The target is a thioredoxin family protein from Gudongella, and the starting design is a helical minibinder of 74 residues.

Target sequence, possibly one domain of the protein: MEESRIFWIKDQTELDEFSARGRFILYFSSKGCNVCHSVFPKLIQLLKDHPIDIGRIDVDDSKKLAGQSLIFSIPTIIIFDEGREIHRESRFIDFLGLERLFSIMFQ

Starting design: RISSERIRRIASQVLIHLKSSKDEEKAIDEITYVLSLLFDGDEKVIKKKFKDFLRKFPDFDEEDLYDFLRSLNN

A model of the two together, with the target as the first chain:
């Protein structure tokens, strides 16, 4: 029985290692972001039937990595498939849109 | 030093962030902070330059933004 695994990523080296997966999600947040705390459980619930590894980055602890990832606001969800970024969205997460995207990805 | 291809990606993402934001001044702060990290520059100097660009080119397109960003890549 598989479920999404959560990994904390601190720098580019760890991100490069994590990205070898080909299909994964990056979640950018901070400890003081109340919206981030409410969004993450909803993302996990949406993925309960679609096991995919999630890399979490704290933008305050990993400022350079967040900047290099072009993170202008949080939370930010970035979705990768076949090693390529296929989708990103920030702040006001469209969970209905994400549900449709995941249904296509996991056919 | 940031490559031209990467600067085009940055321009695209900056444009998207500006267009989707309901608070332009906050978006400018968020953008200029990230630009200071990418171009290893002074955030206040970059903010002034970016605001000057927005004022001079109110109908800017992505190519105008690319040219602005290249000017930060001394």
């Amino acid at each position: 029985m598989e479920e999404s695994r959560i990994f904390w990523i601190k720098d580019q080296t760890e991100l490069d290692e994590f990205s070898a997966r080909g299909r994964f999600i990056l979640y950018f947040s901070s400890k003081g972001c109340n919206v981030c705390h409410s969004v993450f459980p909803k993302l996990i619930q949406l993925l309960k039937d679609h096991p995919i590894d999630i890399g979490r980055i704290d933008v305050d602890d990993s400022k350079k990595l967040a900047g290099q990832s072009l993170i202008f606001s949080i939370p930010t969800i970035i979705i990768f498939d076949e090693g390529r970024e296929i989708h990103r969205e920030s702040r006001f997460i469209d969970f209905l849109g994400l549900e449709r995207l995941f249904s296509i990805m996991f056919q | 030093r940031i490559s031209s291809e990467r600067i085009r990606r940055i321009a695209s993402q900056v444009l998207i962030h500006l267009k989707s934001s309901k608070d332009e001044e906050k978006a400018i702060d968020e953008i200029t902070y990230v630009l200071s990290l990418l171009f290893d520059g002074d955030e206040k100097v970059i903010k002034k330059k970016f605001k000057d660009f927005l004022r001079k080119f109110p109908d800017f397109d992505e190519e105008d933004l690319y040219d602005f960003l290249r000017s930060l890549n001394n």

Every structure and binding effect here is a model prediction, and experiments might disagree.

The binder meets the target with its first two helices. Its Gln13, Val14, His17, Glu30, Ile31 and Val34 gather around Phe72 in a target loop, while its Ile10, Gln13 and Leu38 rest against the target's Leu70. Binder Arg6 hydrogen-bonds to the backbone of target Gln68, and binder Glu30 forms a salt bridge with target Arg91. Each step mutates the parent sequence, meaning the best binder so far.

## Step 1: Q13M, V34I

Do Q13M and V34I together gain affinity?

Prediction: No, they reduce it sharply. In the parent, Gln13 touches the target's Leu70 and Phe72, and Val34 lies against its Gly67 and Phe72. The variant has no reliable docked position, so its contacts are unknown. Isoleucine may crowd the space beside the glycine, but either mutation could be responsible.

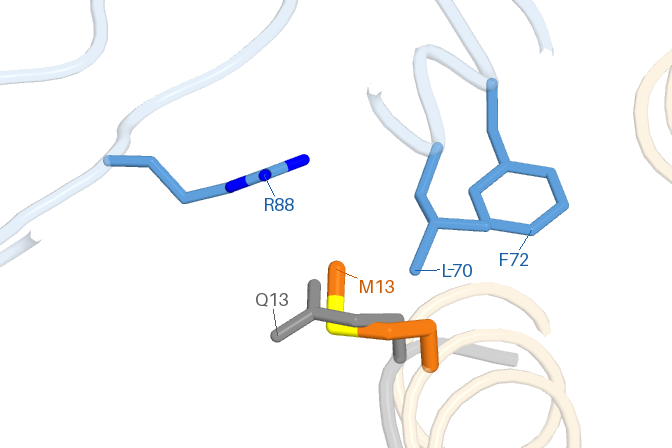
Q13M beside target Leu70, Phe72 and Arg88, with the old side chain gray, the new one orange and target residues blue. Here and below, any dashes link polar atoms that lie close in one sampled model; the text counts only contacts that most of the models share.

## Step 2: I10D, E30K

Tell me if I10D with E30K compromises binding.

Prediction: Yes, severely. The model cannot place this variant with confidence. Aspartate puts a charge where Ile10 covered the target's hydrophobic Leu70, and lysine puts a positive charge where Glu30 paired with the target's Arg91. Both are plausible costs.

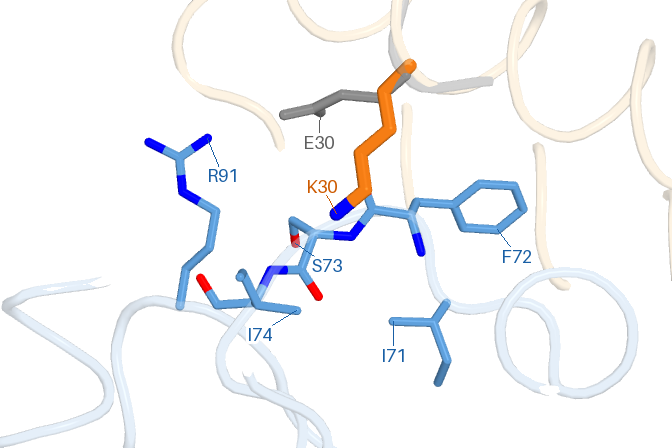
E30K laid onto the parent's pose, near target Phe72, Ser73 and Arg91.

## Step 3: V14I, K26Q

What's the binding verdict on V14I with K26Q?

Prediction: Favorable, with stronger binding. Ile14 keeps valine's contact with the target's Phe72 and offers the ring one more carbon. Lys26 sat near the target's positive Arg91, which neutral Gln26 only grazes. Fuller packing, less repulsion or both may explain the gain. This variant becomes the parent sequence.

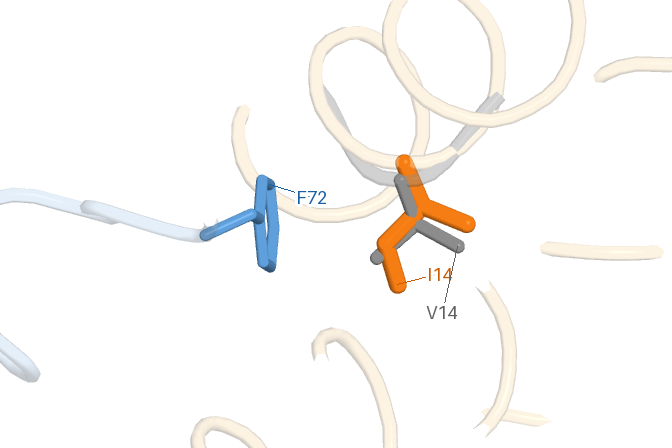
V14I next to target Phe72.

## Step 4: I10Y, H17V, V34S

Is the combination of I10Y, H17V and V34S a gain in affinity?

Prediction: No, affinity falls steeply. No dependable pose emerges. Tyrosine may be too bulky for Ile10's place on target Leu70, while valine and serine offer less surface than His17 and Val34 did to target Phe72.

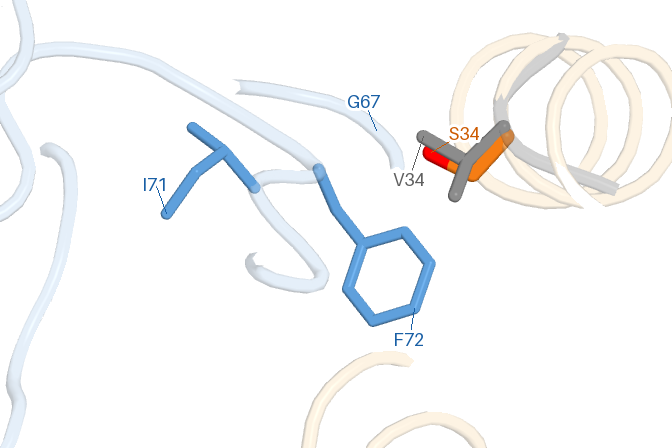
V34S superimposed on the parent's pose, with target Gly67, Ile71 and Phe72.

## Step 5: R9F, Q13I, L37Q

Tell me whether R9F, Q13I and L37Q compromise binding.

Prediction: Yes, binding is much weaker. In this parent, Arg9 touches target Leu70 and pairs with target Glu85, a salt bridge phenylalanine cannot make. Ile13 introduces a branched side chain beside target Leu70 and Phe72, and Gln37 replaces a leucine that skimmed target Lys63 and Gly67. The docking is too uncertain to show what goes wrong.

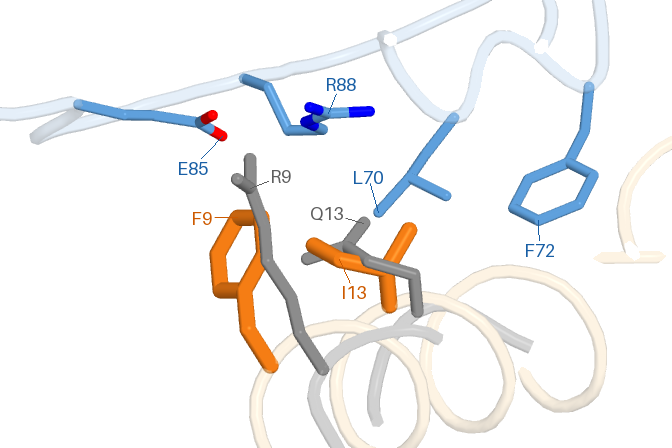
Q13I and R9F with target Leu70, Phe72, Glu85 and Arg88.

## Step 6: R6K, H17Y, E30S

What's the verdict on R6K, H17Y and E30S?

Prediction: Unfavorable, with far weaker binding. Lys6 bonds to target Gln68, though the arginine's bond to its backbone is gone. Tyr17 still meets target Phe72, but short Ser30 hardly reaches the ring and gives up the salt bridge to target Arg91. Binder Gln13 also leaves the ring, so thinner coverage of Phe72 may contribute.

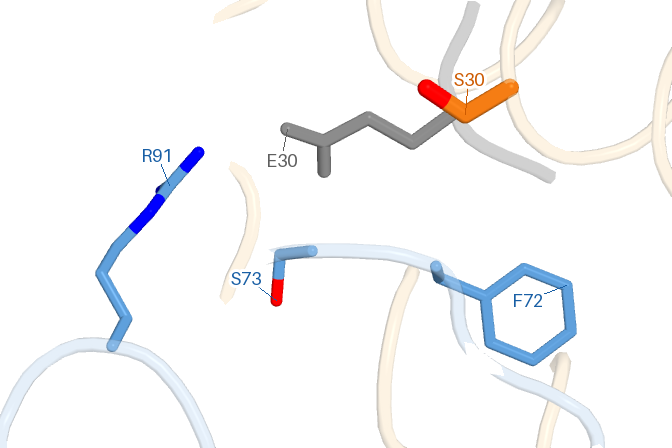
E30S near target Phe72, Ser73 and Arg91.

## Step 7: E30M, I31T, L38V

Do E30M, I31T and L38V raise affinity?

Prediction: No, affinity is about the same, and the parent stays. Met30 keeps contact with target Phe72 without the salt bridge, which is evidently dispensable in this combination. Thr31 and the unchanged Gln13 draw back from that ring, and Val38 only brushes target Gly67, Gln68 and Leu70, where leucine packed.

Meanwhile, binder Val34 reaches target Leu70, and binder Leu37 settles on target Gly67 and makes a backbone hydrogen bond to target Gln68. These gains may offset the losses.

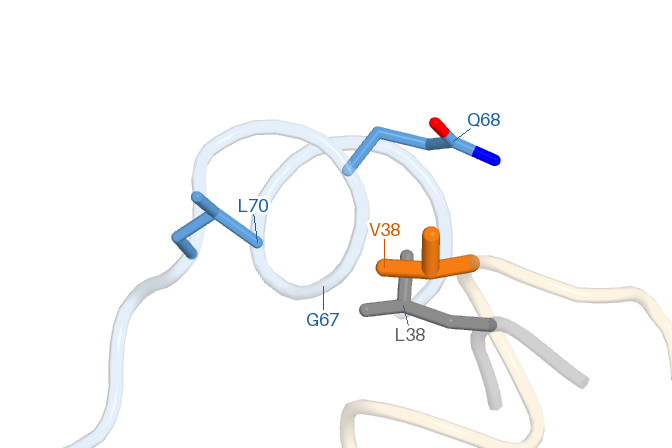
L38V beside target Gly67, Gln68 and Leu70.

## Step 8: I10M, L37I, F60P

Tell me if I10M, L37I and F60P compromise binding.

Prediction: No, binding is essentially intact. Met10 takes over isoleucine's contact with target Leu70, Ile37 leans more firmly on target Lys63, and loop position 60 stays clear of the target. Binder Gln13 loses target Phe72, and binder Leu38 loses target Leu70. The hydrophobic swaps seem tolerated, but with no net gain the parent is retained.

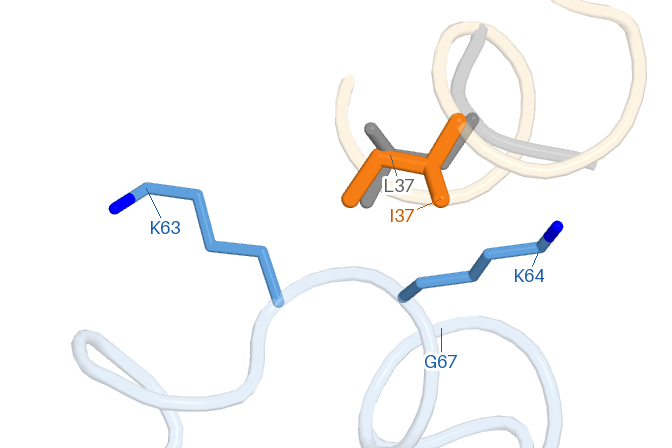
L37I with target Lys63, Lys64 and Gly67.

## Step 9: Q13E, H17Q, L37Y

How does binding fare with Q13E, H17Q and L37Y?

Prediction: Unfavorably, with a large loss. The complex has no trustworthy arrangement. Glu13 would bring negative charge toward target Glu85, Gln17 removes the ring that lay against target Phe72, and Tyr37 adds bulk near target Gly67. Any of these might matter.

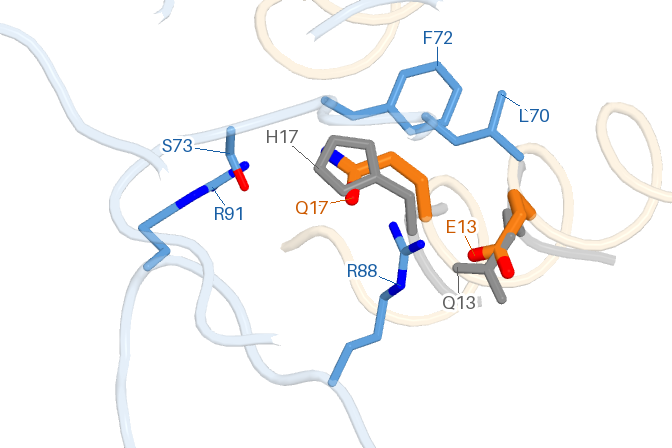
Q13E and H17Q among target Leu70, Phe72, Arg88 and Arg91.

## Step 10: R6Y, Q13L

Are R6Y and Q13L a gain-of-affinity pair?

Prediction: No, affinity drops greatly. Tyr6 preserves the bond to the backbone of target Gln68 and adds contact with target Leu70. Leu13 keeps Leu70 but trades target Phe72 for Arg88, and binder Glu30 slips off Phe72 too. Uncovering the ring may hurt, though these contacts do not fully explain so large a loss.

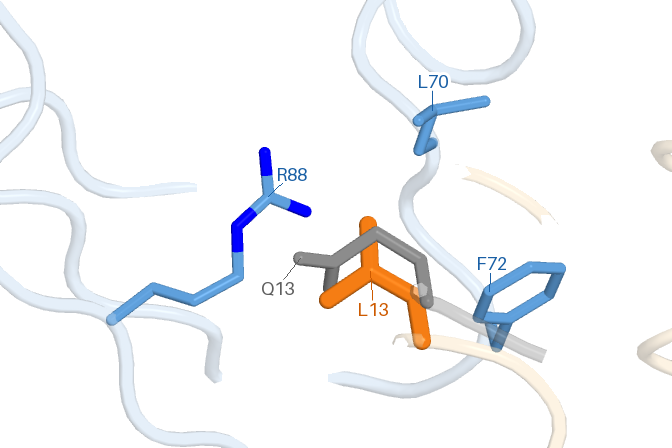
Q13L beside target Leu70, Phe72 and Arg88.

## Step 11: R6H, V34T, L37Q

Tell me whether R6H, V34T and L37Q compromise binding.

Prediction: Yes, heavily. No convincing binding mode is found. Histidine may be too short to replace Arg6 at target Gln68. Thr34 keeps valine's shape but brings a hydroxyl toward target Gly67 and Phe72, and Gln37 makes the same face more polar still.

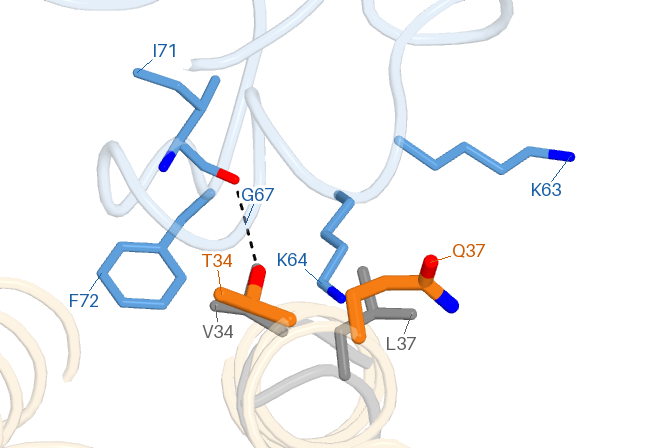
V34T and L37Q facing target Lys63, Lys64, Gly67 and Phe72.

## Step 12: R9M, I10M, V34A

What's the binding verdict on R9M, I10M and V34A?

Prediction: Unfavorable, and by a wide margin. Met9 touches target Glu85 but cannot form arginine's salt bridge. Met10 holds target Leu70, Ala34 still meets target Gly67 and Phe72, and binder Leu37 gains target Lys64 and Gly67. However, binder Gln13 and Ile14 lose Phe72, and binder Glu30 parts from target Arg91. The smaller alanine may let the binder shift, although its effect is not isolated.

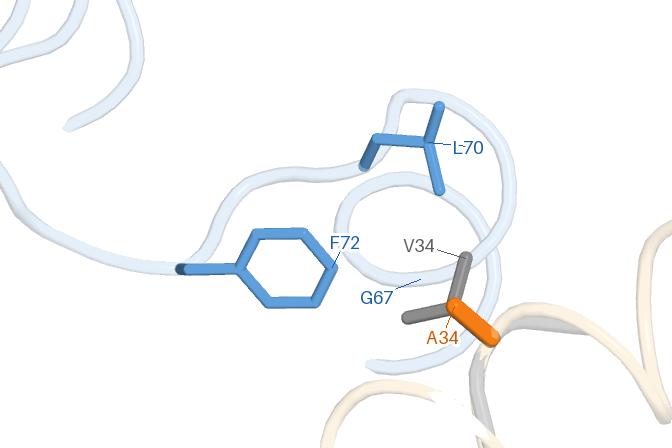
V34A with target Gly67, Leu70 and Phe72, the parent laid onto the variant's pose.

## Step 13: Q13R, L38V, K48S

Do Q13R, L38V and K48S improve affinity?

Prediction: Yes, affinity improves. Arg13 keeps glutamine's contacts with target Leu70 and Phe72 and adds a salt bridge to target Glu85. It also lies against target Arg88, despite their like charges. Its long stem and charged tip seem to suit this mixed surface.

Val38 makes lighter contact than leucine, while binder Val34 reaches target Leu70 and binder Leu37 rests on target Gly67, as in step 7. Position 48, in the third helix, makes no lasting target contact. All three mutations pass into the parent sequence.

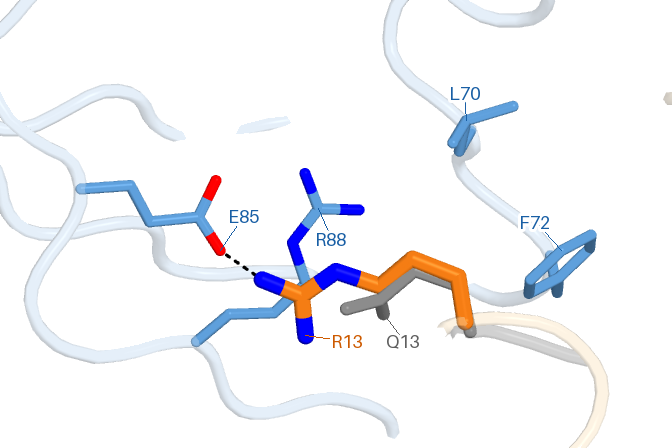
Q13R among target Leu70, Phe72, Glu85 and Arg88.

## Step 14: R6H, Y33D

Tell me if R6H with Y33D compromises binding.

Prediction: Yes, very much so. Arg6 bonds to both the backbone and side chain of target Gln68 in this parent, whereas His6 holds no stable target contact. Asp33 loses tyrosine's light touch on target Lys63. The missing hydrogen bonds look like the greater cost, though Y33D may contribute.

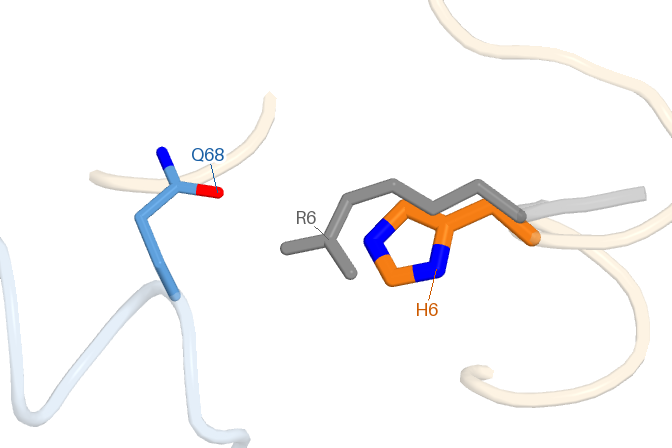
R6H near target Gln68.

## Step 15: R9K, I10M, V38L

What's the verdict on R9K, I10M and V38L?

Prediction: Unfavorable, with weaker binding. Little changes at target Leu70, which Lys9 grazes and Met10 covers, as their predecessors did. Leu38 presses on target Gly67 and Gln68, but binder Val34 loses Leu70, and binder Leu37 moves from Gly67 to target Lys63. The larger residue at 38 may prop its neighbors away.

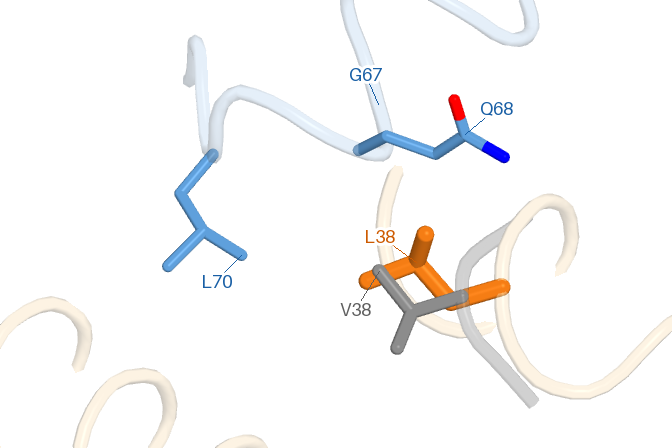
V38L alongside target Gly67, Gln68 and Leu70.

## Step 16: R13L, V38L, L72F

Do R13L, V38L and L72F add affinity?

Prediction: No, they reduce it. Leu13 retains target Leu70 and Arg88 but loses target Phe72 and Glu85. Binder Arg9 takes up the Glu85 salt bridge, close to the target's positive Arg88. Leu38 packs against target Gln68 and Leu70, and again binder Val34 and Leu37 lose their holds on Leu70 and Gly67, supporting the idea that leucine obstructs them. The binder's own position 72, in its fourth helix, stays off the interface.

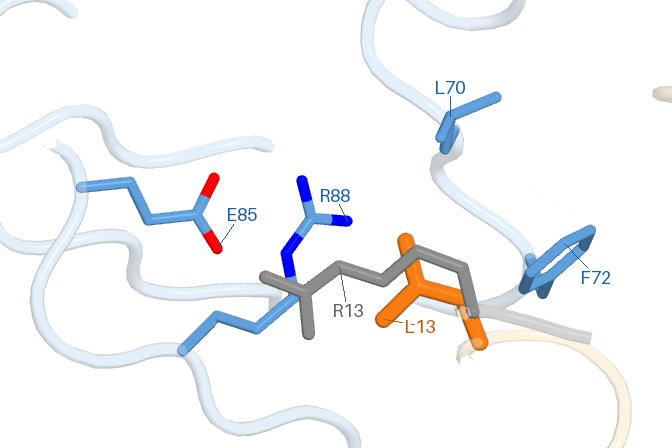
R13L with target Leu70, Phe72, Glu85 and Arg88.

## Step 17: Q26G, L37P, V38A

Tell me whether Q26G, L37P and V38A compromise binding.

Prediction: Yes, drastically. The model finds no secure placement. All three sit in the second helix, which glycine could loosen and proline could kink. The mutations also replace Leu37, which lay on target Gly67, and trim side chains that brushed target Arg91 and Gln68.

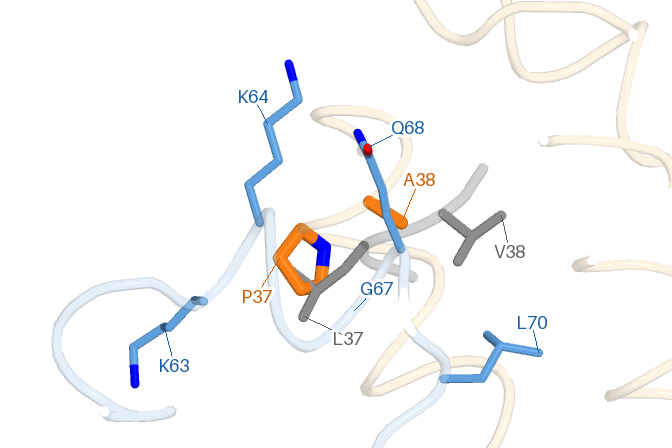
L37P and V38A opposite target Lys63, Lys64, Gly67, Gln68 and Leu70.

## What this target wants

The best design comes from step 13 and carries Q13R, V14I, K26Q, L38V and K48S. It is predicted to bind far better than the start, with a confidently modelled interface.

Final design: RISSERIRRIASRILIHLKSSKDEEQAIDEITYVLSLVFDGDEKVIKSKFKDFLRKFPDFDEEDLYDFLRSLNN

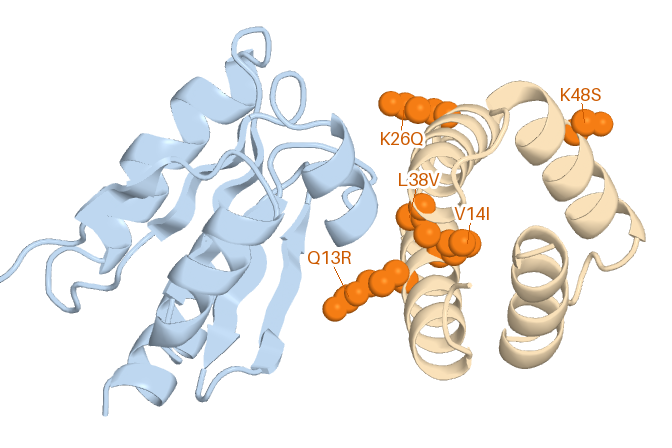
The final complex, with the target pale blue, the binder pale orange and side chains that differ from the start as orange spheres.

The predictions favor close coverage of the target's Phe72 and Leu70. Binder Ile14, His17, Glu30 and Ile31 surround the ring, a hydrophobic residue at 10 covers the leucine, and Arg13 and Val34 touch both. Along target Gly67, they favor Val34 and Leu37 with a compact valine at 38.

At the edges, they favor long polar side chains on the binder: Arg6 for target Gln68, Arg13 for target Glu85, and Glu30 with a neutral residue at 26 near target Arg91. Methionine at 30 is tolerated in one combination.

They argue against charge or aromatic bulk at binder position 10, lysine or serine at 30, and polar residues or proline at 37. Every variant that replaces binder Arg6, His17 or Val34 is predicted to bind far more weakly. Because mutations always come in groups, these preferences for individual positions remain inferences.